# A nanobody against bacterial type-4 uracil-DNA glycosylase

Target, type-4 uracil-DNA glycosylase: MPRENDLTPVFEGYLSTLRFLREMGIETLPLPKESPMPIHDEPVPSEPEPREERRDPALLLKELEEGLVNCTRCKLAKGRNKLVFGEGNPDADLMFVGEGPGRDEDIQGRPFVGRAGQLLTRIINAMKMKRSDVYIANIVKCRPPNNRNPEPDEVLACKPFLMKQIEIIRPRVICALGSVAFQNLMETKASISKFRGTLYPWRDEIFIIPTFHPAFLLRNPKKKREVWEDMQKIMAFLSKGGV

Starting nanobody, numbered sequentially rather than by an antibody scheme: QVQLQESGGGLVQAGGSLRLSCAASGNINDNTYFGWYRQAPGKERELVASIINGELTKYADSVKGRFTISRDNAKNTVYLQMNSLKPEDTAVYYCAAQVITGGIVANSGVSGMDYWGQGTQVTVSS

All structures and binding outcomes here were computed, not measured, and reflect how a predictive model rated each mutant's interface.

## The loops facing target Lys194 to Trp202

The first mutant, Lys58Glu, reversed the charge of a CDR2 residue that only grazed the target's Pro201 and Trp202. It was expected to hurt binding badly, so the starting design remained the template, the best design so far and the basis for the next mutant. The model could not place the mutant reliably, and the lysine's light contacts did not explain so large a loss.

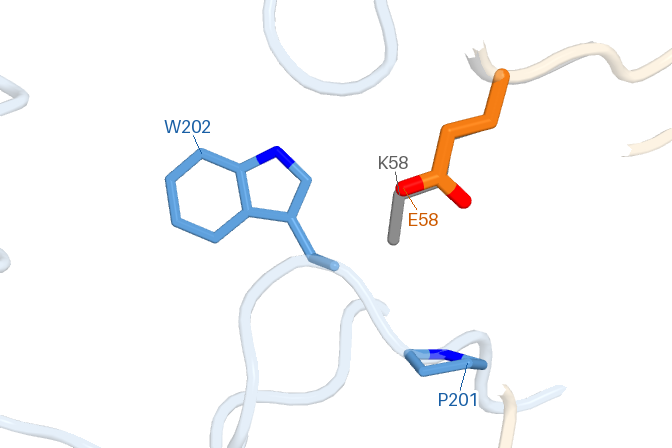
Lys58Glu laid onto the template's pose, with the old side chain in gray, the new one in orange and target Pro201 and Trp202 in blue. Each close-up shows one of several predicted models, with close polar atoms joined by dashes; only those that persist from model to model count as bonds in the text.

Ile52Val, Ile104Val and Val105Ile came together. In CDR2, Ile52 rested on target Tyr200. In CDR3, Ile104 lay against target Leu199 and Phe237, while Val105 made a backbone hydrogen bond with Leu199 and touched Tyr200 and Pro201. By the model, this mutant was less likely to bind, and it was dropped. No dependable pose emerged. All three side chains stayed hydrophobic, which suggested that shape mattered at one or more of these positions.

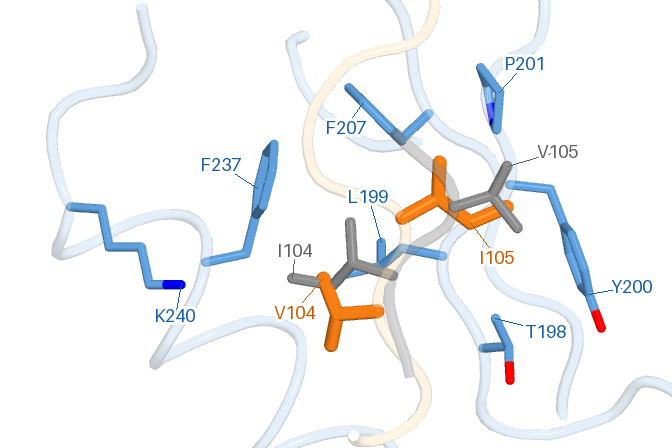
Val105Ile and Ile104Val beside target Leu199, Tyr200, Pro201, Phe207 and Phe237.

Glu55Ile replaced a CDR2 glutamate that lay against target Lys194 and Phe195 and formed a salt bridge with the lysine. The change was expected to hurt and was not kept. Its contacts were uncertain, but isoleucine cannot pair with a charge, and this spot may favor a polar group.

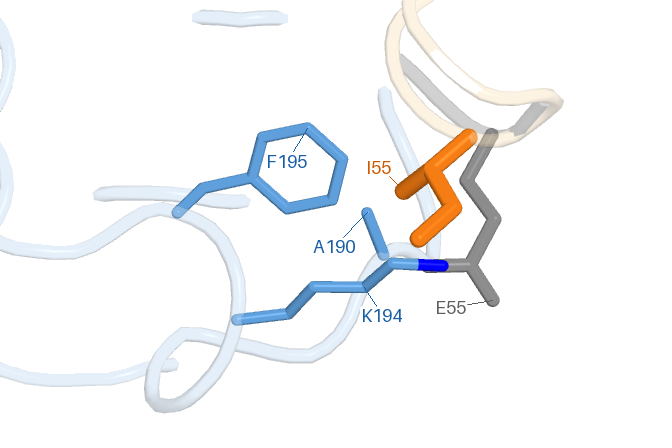
Glu55Ile laid onto the template's pose, near target Ala190, Lys194 and Phe195.

Ile52Pro altered the binder's contact with target Tyr200, this time alone. Binding became far less likely, by the model, and the template stood. The mutant had no trustworthy placement. Proline probably offered the ring less surface and may also have distorted the start of CDR2.

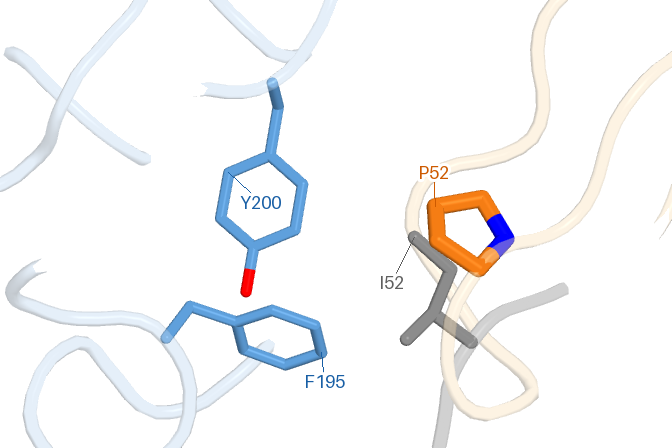
Ile52Pro with target Phe195 and Tyr200.

Next door, Asn53Glu changed a residue that hydrogen-bonded to the backbone of target Lys194 and touched both Lys194 and Phe195. The model expected it to hurt, and it was set aside. With no reliable pose, the reason could only be inferred: a longer, charged side chain may fit poorly so near the target backbone, even beside a lysine.

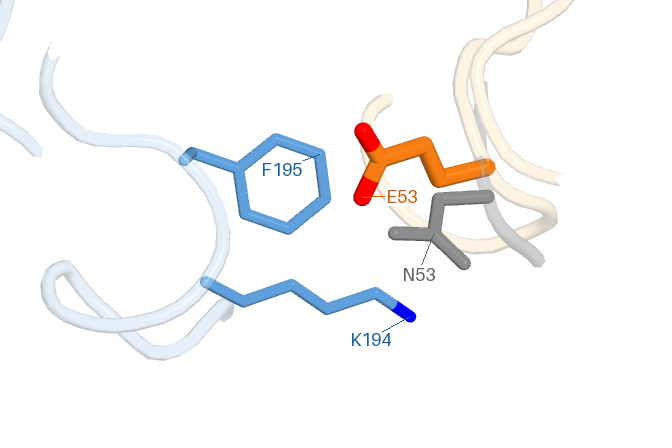
Asn53Glu with target Lys194 and Phe195.

## CDR3 beside target Pro201

Val105Leu lengthened the binder residue that paired with the backbone of target Leu199 and touched Tyr200 and Pro201. Predicted binding was essentially unchanged, so the template kept valine. Leucine held the backbone bond and the Pro201 contact but lost Tyr200, suggesting some latitude in this side chain as long as the backbones stayed paired.

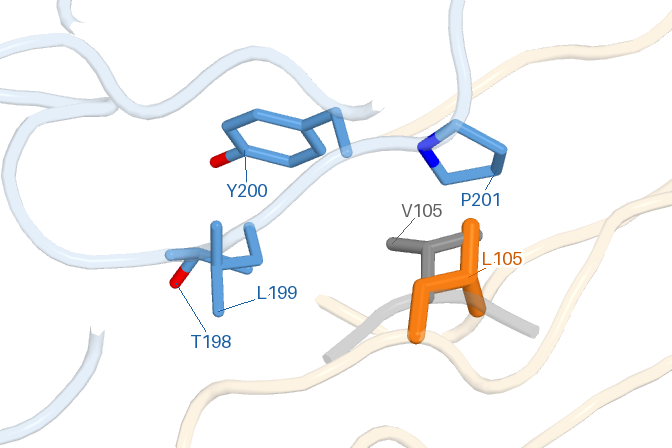
Val105Leu alongside target Thr198, Leu199, Tyr200 and Pro201.

Ala106Arg put a long, positive side chain where alanine had only brushed target Pro201. This was expected to help, and the mutant became the template. Arginine made the same marginal contact, so the contacts did not account for the gain.

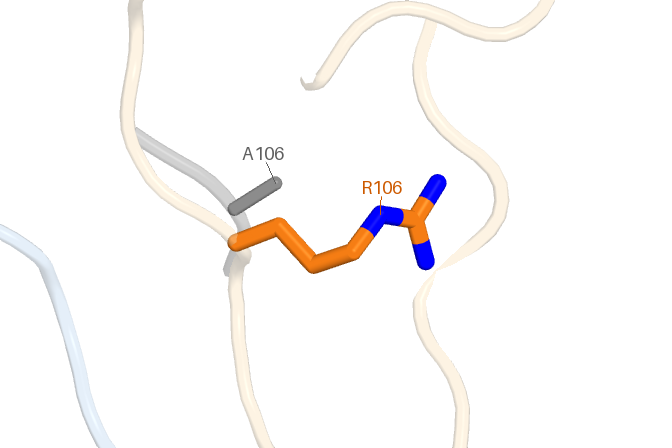
Ala106Arg, with no target residue close enough to be drawn.

## Around target Met186 and Phe195

The next mutant combined Glu55Ala, Thr57Gly and Ile104Leu. The binder's Glu55 had bridged to target Lys194 and touched Phe195, Thr57 had skimmed Met186, and Ile104 had rested on Leu199. Together the changes were expected to hurt severely, and the mutant was discarded. The model found no convincing pose. A lost polar contact or a looser CDR2 could have contributed, but no single change could be blamed.

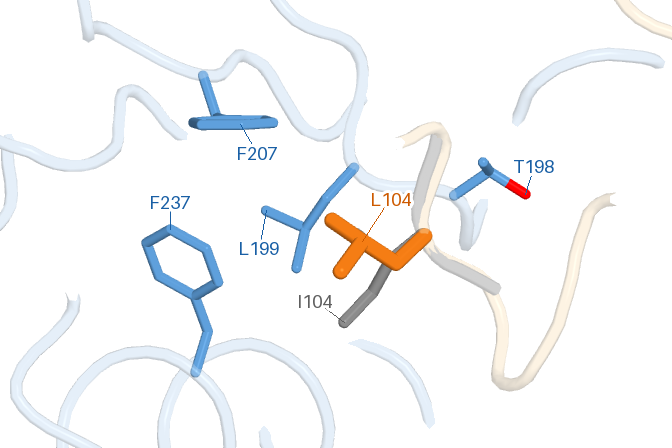
Ile104Leu with target Thr198, Leu199, Phe207 and Phe237.

Leu56Gly removed a CDR2 side chain nestled among target Phe182, Met186, Thr188, Phe195 and Tyr200. The model rated this mutant far less likely to bind, and leucine stayed. No new contacts could be assigned with confidence. Glycine presumably left this largely hydrophobic patch unfilled and made the loop more flexible.

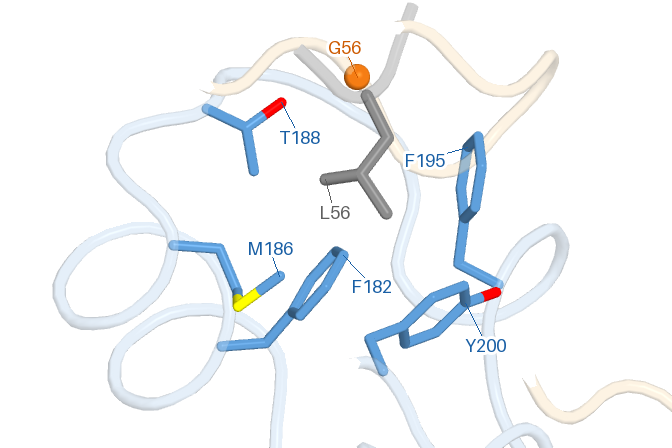
Leu56Gly laid onto the template's pose, among target Phe182, Met186, Thr188, Phe195 and Tyr200.

## The loops flanking target Tyr200

In CDR3, Ser108Tyr enlarged a residue that had scarcely reached target Pro201. The mutant was more likely to bind, by the model, and the change joined Arg106 in the template. Tyrosine lay against Pro201 and hydrogen-bonded to its backbone. Aromatic rings pack well with proline, and these additions apparently outweighed two losses elsewhere: binder Leu56's contact with target Phe182, and a hydrogen bond from binder Lys58 to the backbone of target Trp202.

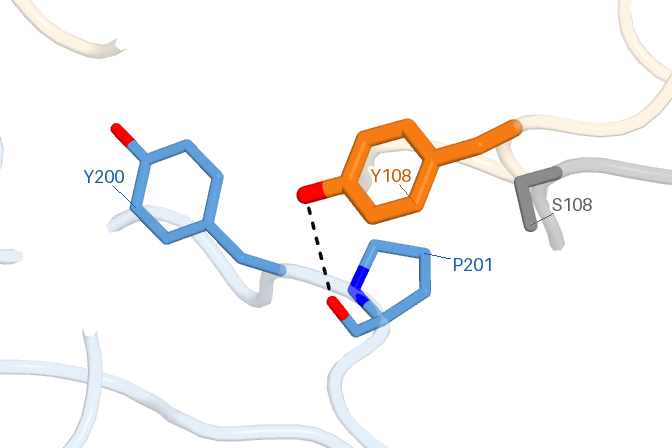
Ser108Tyr beside target Tyr200 and Pro201.

Asn53Gly was then paired with Ile104Leu. In this template, Asn53 touched target Phe195 and Ile104 touched target Leu199. The pair was expected to help, and both were carried forward. Gly53 hydrogen-bonded through the backbone with target Lys194, while Leu104 reached Phe207 and Phe237 as well as Leu199. Glycine may have allowed a closer approach, and leucine's branching may have suited the aromatic patch, though neither was tested alone. Ile104Leu had also been in the discarded triple mutant, a reminder that a group's outcome need not apply to each member.

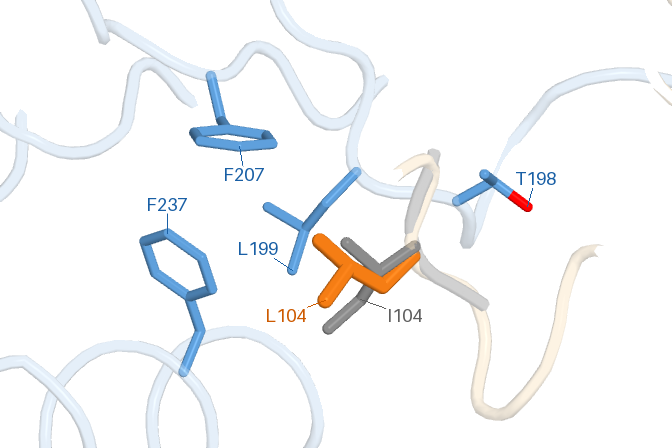
Ile104Leu among target Thr198, Leu199, Phe207 and Phe237.

Phe34Leu changed a CDR1 residue with no consistent target contact. The model found binding about as likely as before, and phenylalanine was retained. Leucine made no lasting contact either, consistent with a position that tolerated either hydrophobic residue.

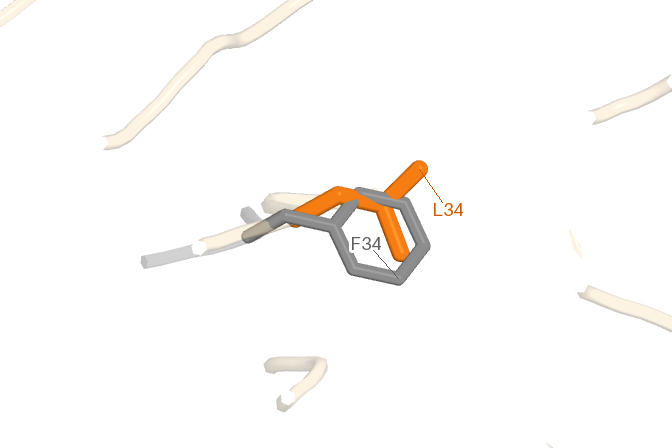
Phe34Leu, with no target residue near enough to show.

Ile52Leu, Glu55Asp and Tyr108Met followed as one mutant. Ile52 had touched target Phe195 and Tyr200. Glu55 by now lay against target Ala190 and Phe195 and bonded to the Ser191 backbone, and Tyr108 engaged target Pro201. This combination was expected to hurt greatly and was not adopted. Leu52 kept the same partners, Asp55 traded the Ser191 bond for a salt bridge with Lys194, and Met108 touched Pro201 without a hydrogen bond. Losing the bonds to the target backbone was a plausible cause, and the salt bridge did not rescue the mutant.

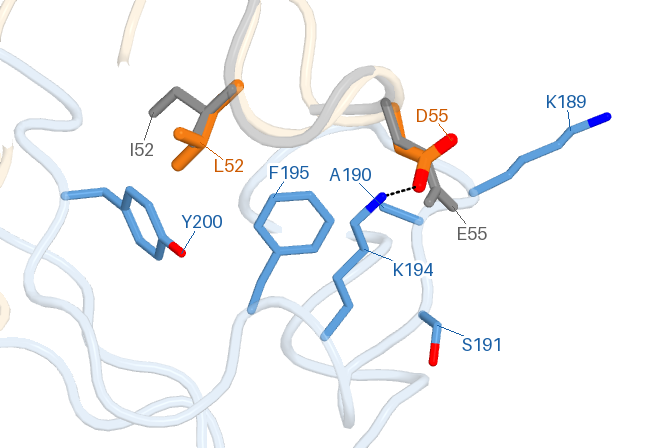
Glu55Asp and Ile52Leu near target Ala190, Ser191, Lys194, Phe195 and Tyr200.

## Along target Leu199 and Pro201

Gly103Tyr added a ring to a CDR3 residue whose contact was a backbone-to-backbone hydrogen bond with target Leu199. By the model, binding was less likely, so glycine remained. The bond survived, and tyrosine added contacts with target Leu199 and Lys233, which did not explain the loss. Perhaps the loop needed a conformation that glycine adopts more easily.

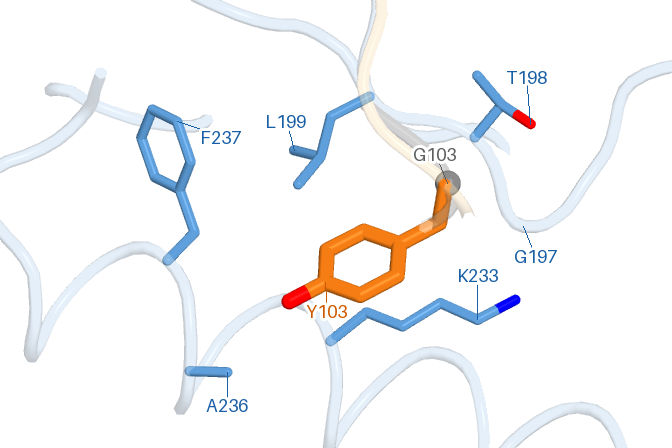
Gly103Tyr near target Leu199, Lys233 and Phe237.

Asn107Met replaced a CDR3 residue in only faint contact with target Pro201. It was expected to hurt substantially, and the template was unchanged. Yet methionine lay against target Pro201, Glu205 and Phe207, and binder Lys58 regained its bond to the Trp202 backbone. The longer side chain may have crowded the loop, although the contacts themselves showed no cause.

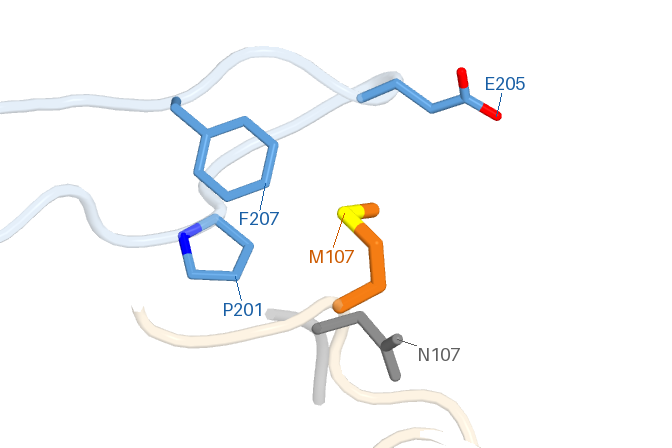
Asn107Met with target Pro201, Glu205 and Phe207.

Tyr33Pro, Thr57Ile and Asn107Ser altered all three CDRs at once. Neither Tyr33 nor Thr57 had a persistent target contact, and Asn107 grazed target Pro201. The model judged this mutant more likely to bind, and it became the template. Pro33 and Ile57 still lacked lasting contacts, and Ser107 only brushed Pro201. Elsewhere, binder Asn31 gained a hydrogen bond to the backbone of target Lys194, while Ile52 lost contact with Phe195. The benefit may have come indirectly through loop shape, and it could not be assigned to one change.

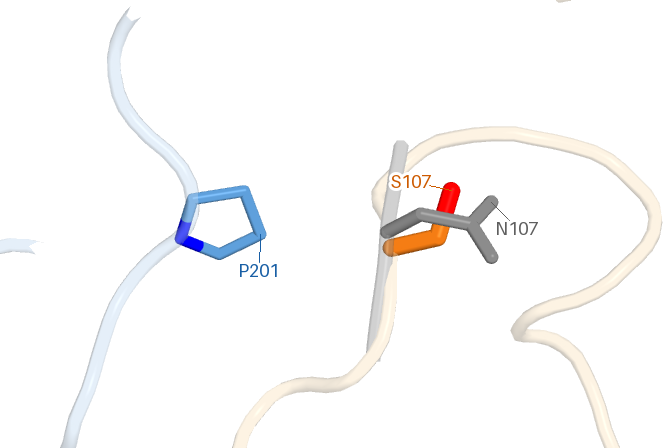
Asn107Ser beside target Pro201.

## The interface as a whole

That last template was the best design overall: QVQLQESGGGLVQAGGSLRLSCAASGNINDNTPFGWYRQAPGKERELVASIIGGELIKYADSVKGRFTISRDNAKNTVYLQMNSLKPEDTAVYYCAAQVITGGLVRSYGVSGMDYWGQGTQVTVSS

It carried Tyr33Pro, Asn53Gly, Thr57Ile, Ile104Leu, Ala106Arg, Asn107Ser and Ser108Tyr. By the model, it was far more likely to bind than the starting nanobody, and its interface was predicted with confidence.

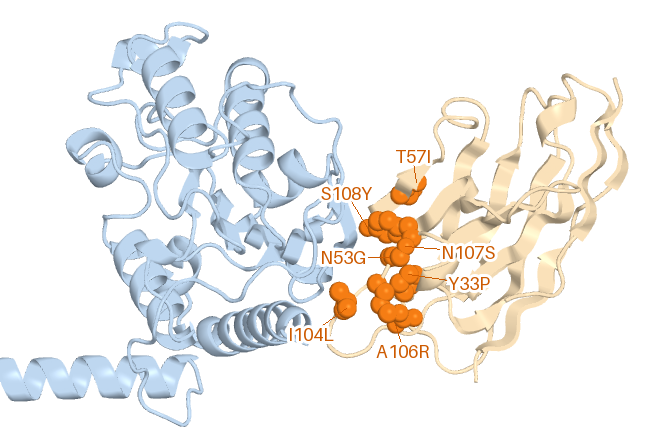
The final complex, with the target in pale blue, the binder in pale orange and side chains that differ from the start as orange spheres.

The predictions favored a binder that covered two hydrophobic patches and hydrogen-bonded to the target's backbone. In CDR2, that meant aliphatic side chains: Leu56 against target Phe182, Thr188, Phe195 and Tyr200, and Ile52 on Tyr200. Glutamate remained the preferred residue at 55, against target Ala190 and Phe195, although its original salt bridge was gone. From CDR1, Asn31 bonded to the backbone of target Lys194.

In CDR3, Gly103 and Val105 paired with the backbone of target Leu199, with leucine also tolerated at 105. Leu104 covered the second patch, formed by target Leu199, Phe207 and Phe237, and Tyr108 offered Pro201 both a ring and a hydrogen bond. Only Tyr108 and Arg106 were predicted to help as single changes, the latter without a clear structural reason.

The predictions disfavored proline at binder position 52, glutamate at 53 or 58, isoleucine at 55 and glycine at 56. They also disfavored tyrosine at 103 and methionine at 107, where the model preferred small residues even though the larger ones touched more of the target.